# Substitutions in a minibinder against bacterial guanylate kinase

The surface that the binder covered on bacterial guanylate kinase ran from the phosphate-binding loop, along the helix that follows it, and out to neighbouring loops and helices. It was rich in arginines, with tyrosines and nonpolar side chains among them. The binder, a 65-residue minibinder, met it mainly with its second and third helices and the long loop between them.

Target sequence: MTRQPFPLVLSAPSGAGKTTIARMLLKRRSDVGYSVSCTTRAPRPGEVDGVDYHFLTPEQFDAAVERGEFAEWAEVHGRKYGTLVREVKAVMDRGQHVMLDIDVQGARQVVQRFLDAVTVFVVPPSAEALVARLAGRNTESTEMLALRLRNAIQELEEAERYQHVVVNDNLEDAVARVSALIDEETLKRERLPALGKDVDRVVTRIQQELMARI

Starting binder sequence: RLSEEELEAMKSLLEENGVDHSNPIEAVEFFQELDPDLPPHGSSRSPEQQLMNGYIDYLIEQMEQ

The two are predicted to dock like this:
């Protein structure tokens, strides 16, 4: 259980392995949790409201946007998806960092709402590796492949705005690096408050010594 | 946890679509194309997502050996 949990934002271009890294972190670390997202799509057979998603009507979703209830939201192919501020806070209140596996646009929104967010951008080991992963199945038109490559380039140009960049050449090493970043950030934030208390104790002790010598 | 029959079915599905069934990155990318709503946390009550998530878990477990 973490004393000062934070939102952990994980972004990457398609094919960099972001979702796999997120999944492995959630399985391996009990101090990392997820938030249940909202969507305007209809539930599938077997899905449960409040468990798989918060299933909202478009009107309910838009009202929540107007009230500022989302930490981030987006529209994708006519459907809306979003992360509620209260869900992020609920995960942190139970002592867990909140895994936010979101794109660059969502990351910008989260950083504006949560100053304590930690942002990580995952990159493939080379441009050749990215192209090979995006082009490898040949099941798409040339036009769709070109669009995916252009989107990936735009996302990669945003990597310099992230606090951390992790190269995913080997999945185990990438997961270990992100796990180490979480621990590094946790220790930094715990040390700063403790240092202030230590200084106060020293000042108090000196004041006591001065009074005793009068 | 997937049965051996479910594992072989998932491997065949991936092979038929030109995906390296032993590569978790490729498998996840393909599953997300089939189902853009596949959540990263792997917890879902949808039967189709349970198969995909079960296979991803299998691949992660194989890496840990």
């Amino acid at each position: 259980m973490t004393r000062q949990p934070f939102p952990l934002v994980l972004s990457a271009p398609s094919g960099a392995g972001k979702t796999t890294i997120a999944r492995m972190l959630l399985k391996r670390r009990s101090d990392v949790g997820y938030s249940v997202s909202c969507t305007t799509r209809a539930p599938r057979p077997g899905e449960v409201d409040g468990v798989d998603y918060h299933f909202l009507t478009p009107e309910q979703f838009d009202a929540a946007v107007e009230r500022g209830e989302f930490a981030e939201w987006a529209e994708v192919h006519g459907r809306k998806y979003g992360t509620l501020v209260r869900e992020v806070k609920a995960v942190m209140d139970r002592g867990q960092h909140v895994m936010l596996d979101i794109d660059v646009q969502g990351a910008r929104q989260v950083v504006q709402r949560f100053l304590d967010a930690v942002t990580v951008f995952v990159v493939p080991p080379s441009a050749e590796a990215l192209v090979a992963r995006l082009a490898g199945r040949n099941t798409e038109s040339t036009e769709m492949l070109a669009l995916r490559l252009r989107n990936a380039i735009q996302e990669l140009e945003e990597a310099e705005r992230y606090q951390h960049v992790v190269v995913n050449d080997n999945l185990e090493d990438a997961v270990a690096r992100v796990s180490a970043l979480i621990d590094e950030e946790t220790l930094k934030r715990e040390r700063l408050p403790a240092l202030g208390k230590d200084v106060d104790r020293v000042v108090t002790r000196i004041q006591q010594e001065l009074m005793a010598r009068i | 946890r997937l049965s051996e029959e479910e594992l072989e079915a998932m491997k065949s599905l991936l092979e038929e679509n030109g995906v390296d069934h032993s590569n978790p990155i490729e498998a996840v990318e393909f599953f997300q194309e089939l189902d853009p709503d596949l959540p990263p946390h792997g917890s879902s009550r949808s039967p189709e997502q349970q198969l995909m998530n079960g296979y991803i878990d299998y691949l992660i477990e194989q890496m840990e050996q």

All structures and binding effects here were model predictions, and experiments might show otherwise. Each trial altered the running best and was compared with it. Substitutions always refer to the binder.

## Trial 1: P24N

Provided P24N was present, the binder's hold on the target was predicted to loosen. Binder P24, in helix 2, had rested against target L171, and with asparagine there the model could not place the binder reliably. Proline offers a nonpolar ring and restrains the backbone, so a flexible, polar replacement may have cost both advantages. The starting design remained the running best.

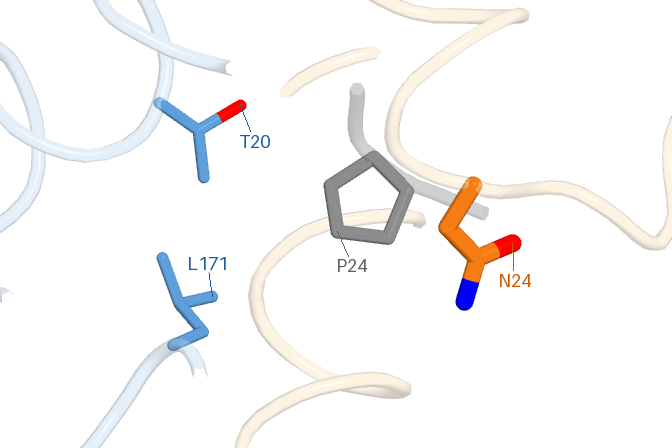
P24N near target T20 and L171, with the old side chain in gray, the new one in orange and target residues in blue. The close-ups each come from a single predicted structure, whose polar contacts are dashed; a bond that most other predictions lack is treated as absent in the text.

## Trial 2: P39A

Given P39A, the model expected improved binding. Binder P39, in the long loop, had made no lasting contact with the target, and the alanine only grazed target R23. So faint a contact did not explain the gain, although removing the proline may have let the loop settle more comfortably. P39A was carried forward.

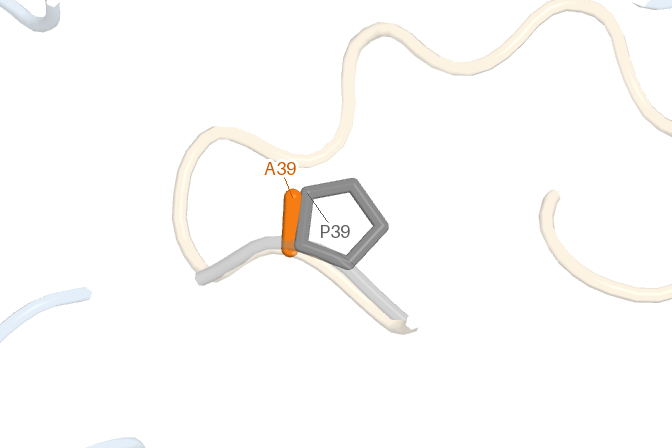
P39A, with no target residue close enough to be drawn.

## Trial 3: E29G + R45K

The binder with E29G + R45K was expected to bind more avidly than the running best. In helix 2, binder E29 had hydrogen-bonded to target S14 and the backbone of G15, and glycine gave up those bonds. In the loop, binder K45 kept the arginine's backbone hydrogen bond to target D52 and its contact with V48, while also reaching V51. Lysine's methylene chain can lie against valines as a hydrophobic side chain would.

Elsewhere, binder D37 lost its packing against target R41, its salt bridge to R44 and its backbone hydrogen bond to Y53. A design could therefore improve while shedding polar contacts. This trial could not divide the credit, and both substitutions were kept.

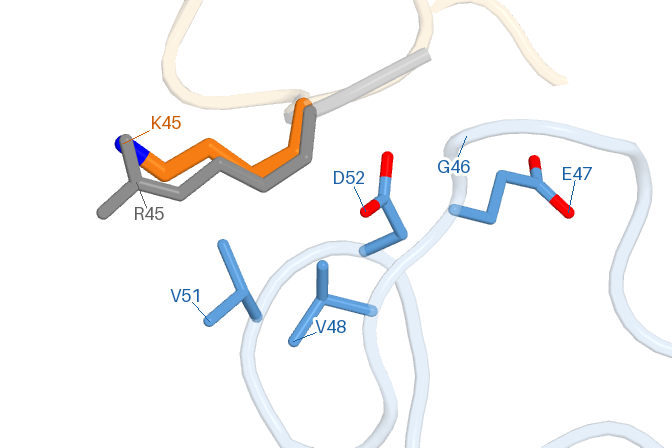
R45K beside target V48, V51 and D52.

## Trial 4: D35Y + I60D

Our calculations indicated that D35Y + I60D strongly disfavored complex formation, leaving no dependable binding arrangement. Binder D35, in the loop, had formed a salt bridge with target R44, and I60, in helix 3, had packed against target M24 and K27. Tyrosine removed the charge from the first site, while aspartate put a charge beside methionine at the second. Either could have done the damage, and the pair was discarded.

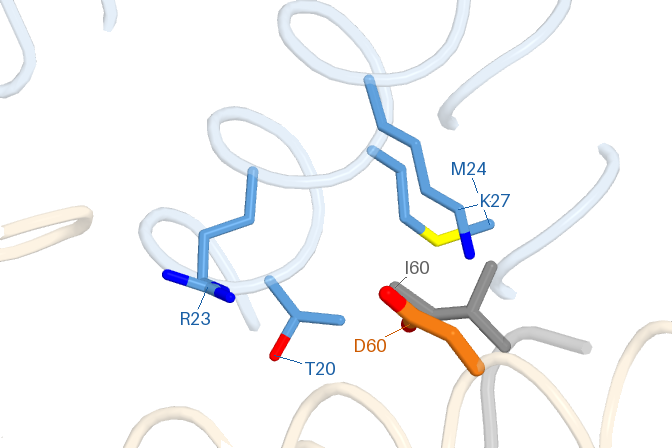
I60D among target T20, R23, M24 and K27.

## Trial 5: I25E + N53D

I25E + N53D in the binder greatly weakened predicted binding, and the model found no convincing complex. Binder I25, in helix 2, had lain against target G17 and R133. Binder N53, in helix 3, had packed against and hydrogen-bonded to target R23.

Acids near arginines look attractive, but a carboxylate is costly to strip of water unless it finds well-placed partners. That may have applied at position 25, though N53D could also have been responsible. Neither was retained.

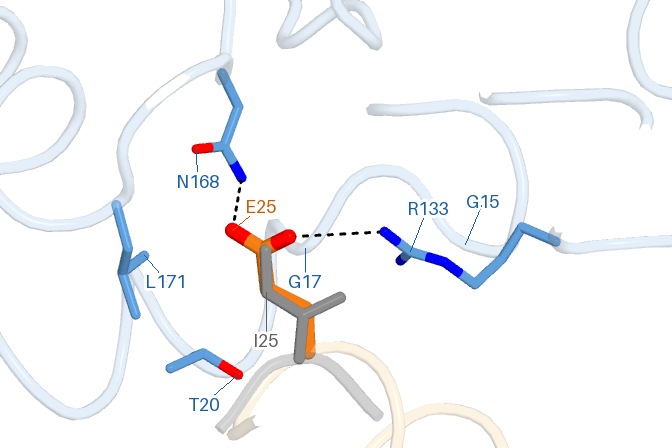
I25E near target G15, G17, R133 and L171.

## Trial 6: Q32Y + H41W

The Q32Y + H41W variant was predicted to bind far less tightly than the running best. Binder Q32, in helix 2, had touched and hydrogen-bonded to target T19, while H41, in the loop, had leaned on target Y34. The variant had no trustworthy placement. Both replacements were larger, so crowding was a plausible cause, as was loss of the glutamine's hydrogen bond. The running best stood.

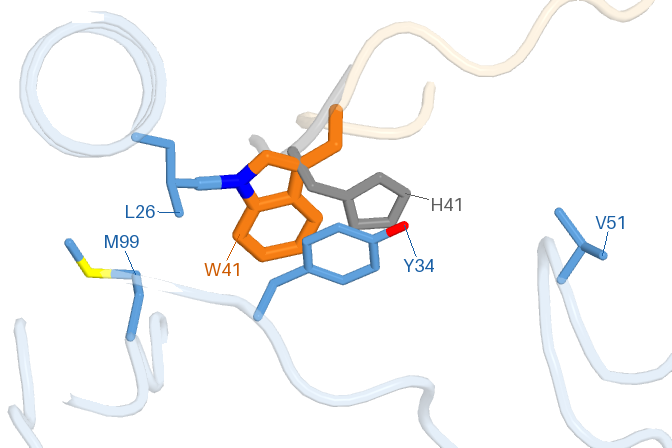
H41W near target L26, Y34, V51 and M99.

## Trial 7: I25T + D37L

With I25T + D37L present, the binder's predicted hold loosened sharply, and its position became uncertain. Binder D37, in the loop, had formed a salt bridge with target R41, hydrogen-bonded to Y81, and nestled against Y53 and Y81. Leucine has a similar branched shape but can make neither polar bond. Threonine, meanwhile, put a hydroxyl where binder I25 had offered hydrocarbon to target G17 and R133. The effects could not be separated, and both substitutions were dropped.

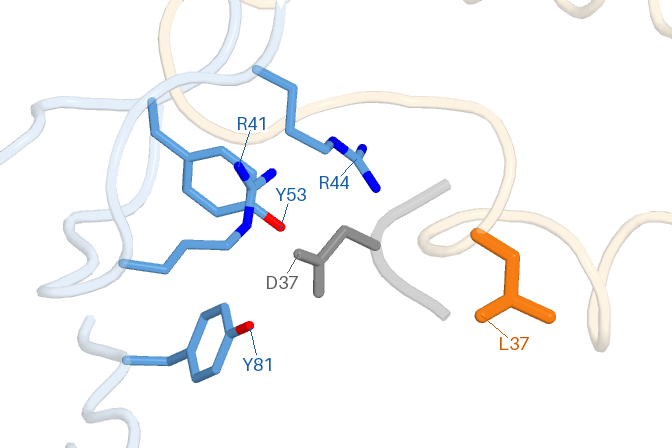
D37L laid onto the earlier design's pose, with target R41, R44, Y53 and Y81.

## Trial 8: V28I + D37L

Given V28I + D37L, the model expected greatly diminished binding and offered no reliable complex. Binder V28, in helix 2, had packed against target T19, where isoleucine's extra carbon might not have fitted. D37L again removed the carboxylate facing target R41 and Y81. Two poor results sharing D37L cast suspicion on it, but each included another substitution. The running best was unchanged.

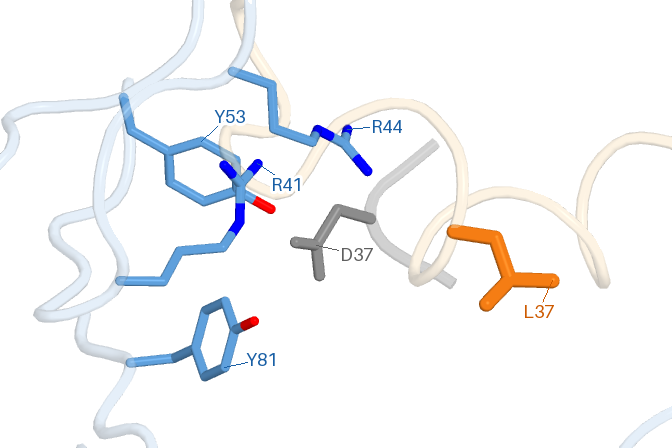
D37L from this pair, overlaid on the earlier pose beside target R41, R44, Y53 and Y81.

## Trial 9: I25V

The binder with I25V was expected to bind about as avidly as the running best. Valine preserved the isoleucine's contacts with target G17 and R133 and also touched L171. Both side chains are nonpolar and branch close to the backbone, which probably explained the tolerance. The added contact brought no clear benefit, so isoleucine stayed.

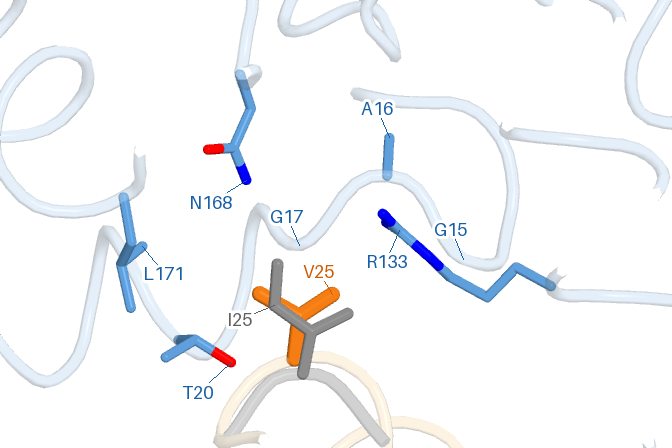
I25V amid target G17, T20, R133 and L171.

## Trial 10: V28I + D57Y

Our calculations indicated that V28I + D57Y heavily disfavored the complex, which could no longer be modelled with confidence. Binder D57, in helix 3, had formed salt bridges with target R23 and K27, and a neutral tyrosine could not replace them. V28I again added bulk against target T19. Having appeared only in pairs, it could have been harmful or merely a passenger. Neither substitution was adopted.

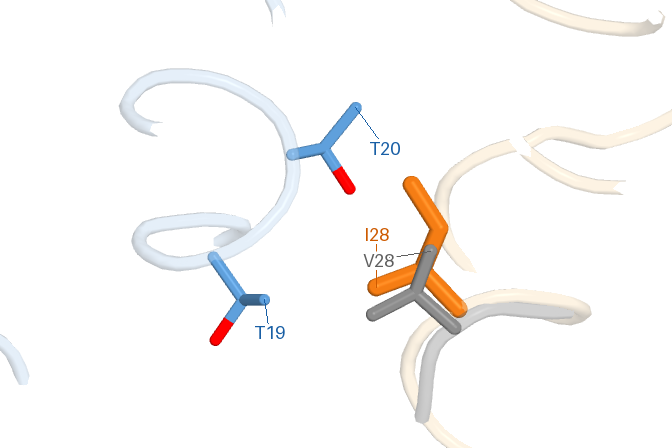
V28I superimposed on the earlier design's pose, next to target T19 and T20.

## Trial 11: K45V

K45V in the binder weakened predicted binding severely, leaving no credible docked arrangement. Binder K45 had stretched along target V48 and V51, with a backbone hydrogen bond to D52. Valine might seem a natural partner for other valines, but it may have been too short, or its branching may have distorted the loop. It also removed a positive charge near acidic target residues. Lysine was retained.

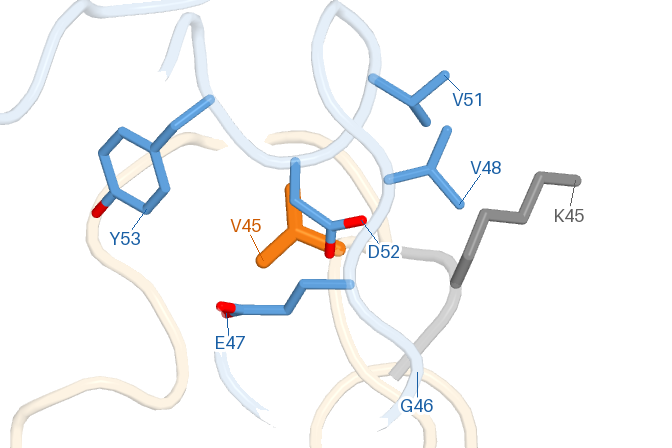
K45V placed on the earlier design's pose, near target E47, V48, V51 and D52.

## Trial 12: S46F + Q49L

The S46F + Q49L variant, the model suggested, might well bind more tightly than the running best. Binder S46, in the loop, had only brushed target P45, G46, E47 and D52, whereas phenylalanine packed against R44 and E47. An aromatic ring can cover the long stems of such charged side chains. In helix 3, binder L49 skimmed target R44 just as the glutamine had.

Binder D37 also regained its salt bridge to target R44 and hydrogen-bonded to Y53, and binder P40 picked up target Y34. Packing was lost between binder Q32 and target T19, and between binder D37 and target Y81. The contacts pointed toward the phenylalanine, but it was never tested alone. Both substitutions joined the running best.

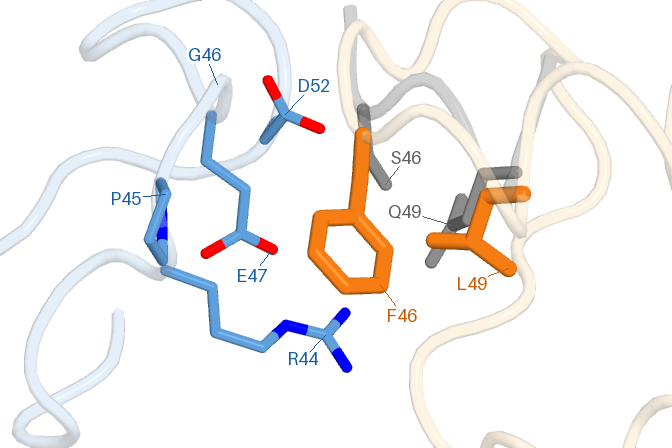
S46F + Q49L with target R44, P45, G46, E47 and D52.

## Trial 13: K45R

Provided K45R was present, the binder's hold was predicted to loosen. Arginine kept the lysine's contacts with target V48, V51 and D52. Binder D37 even regained packing against target Y81, and binder F46 reached target P45, so the contacts did not explain the decline.

This reversal isolated position 45, suggesting that lysine had contributed in trial 3, although the surrounding sequence had since changed. Lysine stayed.

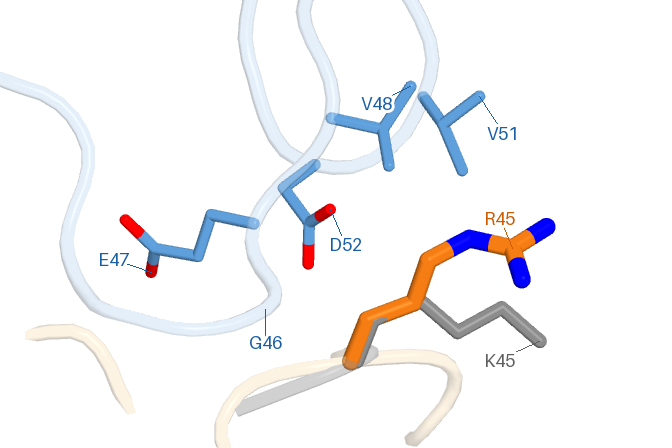
K45R alongside target V48, V51 and D52.

## Trial 14: D57E

Given D57E, the model expected much poorer binding and could not settle on a complex. Binder D57 had bridged target R23 and K27 and packed against the latter. Glutamate kept the charge and added only a methylene, so the site seemed to need the carboxylate at a particular distance from the helix. That reading also fitted the result with D57Y. Aspartate was kept.

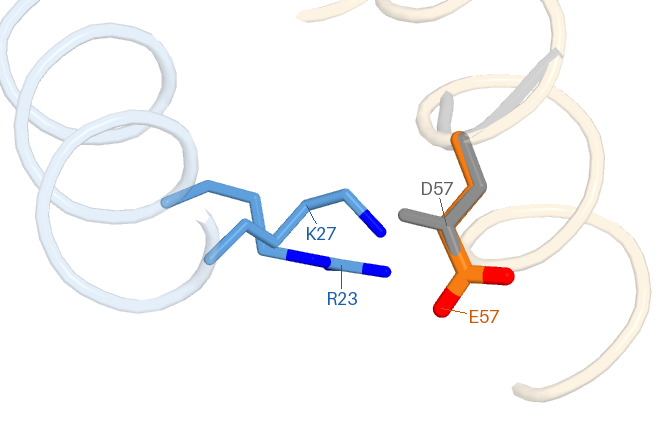
D57E laid onto the earlier design's pose, facing target R23 and K27.

## Trial 15: S43Y + P47L

The binder with S43Y + P47L was expected to bind far less avidly than the running best, with no well-defined placement. Binder S43, in the loop, had only glanced off target V51, and binder P47, at the start of helix 3, off target P45. These faint contacts explained little. Tyrosine may have crowded the loop, or losing proline may have altered the turn into the helix. The pair was set aside.

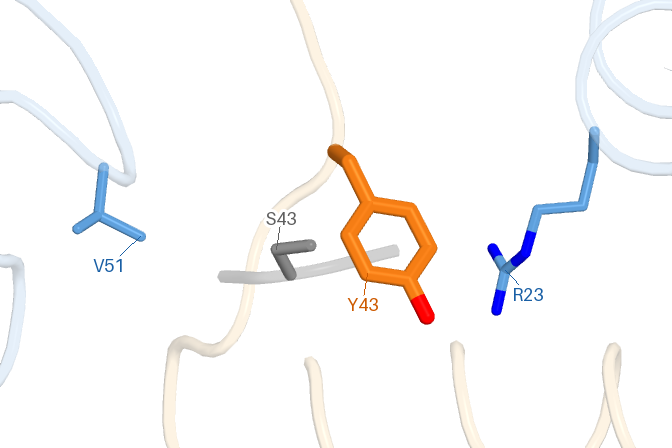
S43Y overlaid on the earlier design's pose, near target R23 and V51.

## Trial 16: V19Y + P24N

Our calculations indicated that V19Y + P24N strongly disfavored complex formation, and the binder's location was again unresolved. Binder V19, in the loop before helix 2, had packed against target R137, and P24 against target L171. P24N had already been unfavorable alone in trial 1. The larger drop here could have reflected tyrosine's bulk or the changed background. Neither was carried forward.

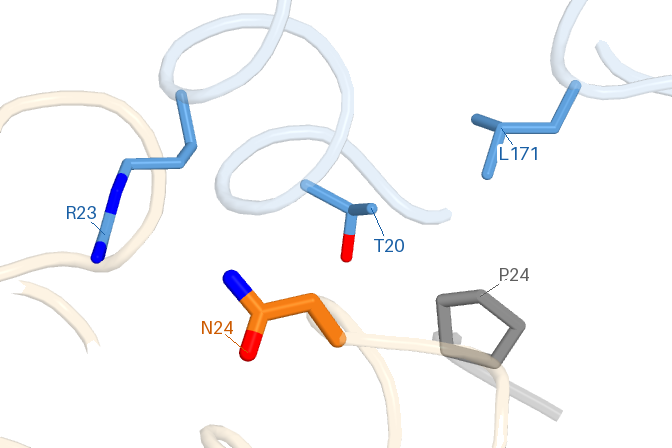
P24N set onto the earlier design's pose, with target T20, R23 and L171.

## The resulting design

The best design came from trial 12 and carried E29G + P39A + R45K + S46F + Q49L. Its predicted binding was far better than that of the start, and its interface was modelled with confidence.

Final binder sequence: RLSEEELEAMKSLLEENGVDHSNPIEAVGFFQELDPDLAPHGSSKFPELQLMNGYIDYLIEQMEQ

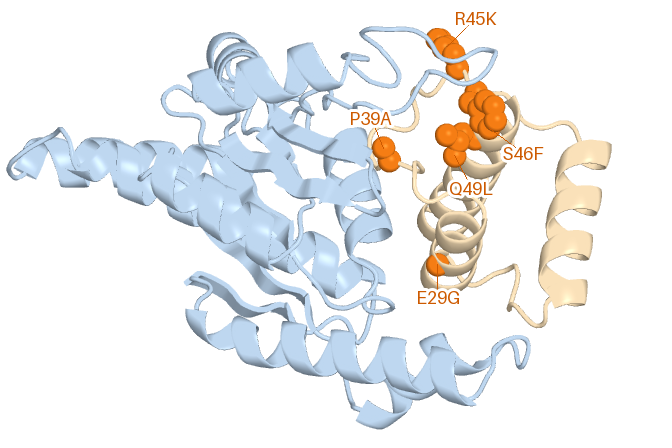
The whole final complex, with the target in pale blue, the binder in pale orange and side chains that differ from the start as orange spheres.

## What this target wanted from a binder

The predictions favored acidic side chains facing the target's basic ones. Binder E33 paired with target R137 and R148, despite lying near E140. Binder D35 met target R44, binder D37 met target R41 and R44, and binder E64 met target R28. The clearest requirement was aspartate at binder position 57, against target R23 and K27.

Nonpolar packing filled the spaces between. In helix 2, the model favored proline at 24 against target L171 and either isoleucine or valine at 25 against target G17 and R133. Binder V28 and Q32 met target T19, while binder I60 and M63 covered target M24. In the loop, binder P40 and H41 lay against target Y34. The preferred loop had alanine at 39, lysine at 45 along target V48 and V51, and phenylalanine at 46, introduced together with L49, against target R44 and E47.

The firmest things to avoid, each predicted to be unfavorable alone, were P24N, K45V, K45R and D57E. Paired trials also cautioned against removing the loop's acids, putting polar groups at 25 or 60, and adding bulk at 19, 28, 32, 41 or 43, without establishing individual blame. Side-chain length and shape appeared to matter even when charge was preserved.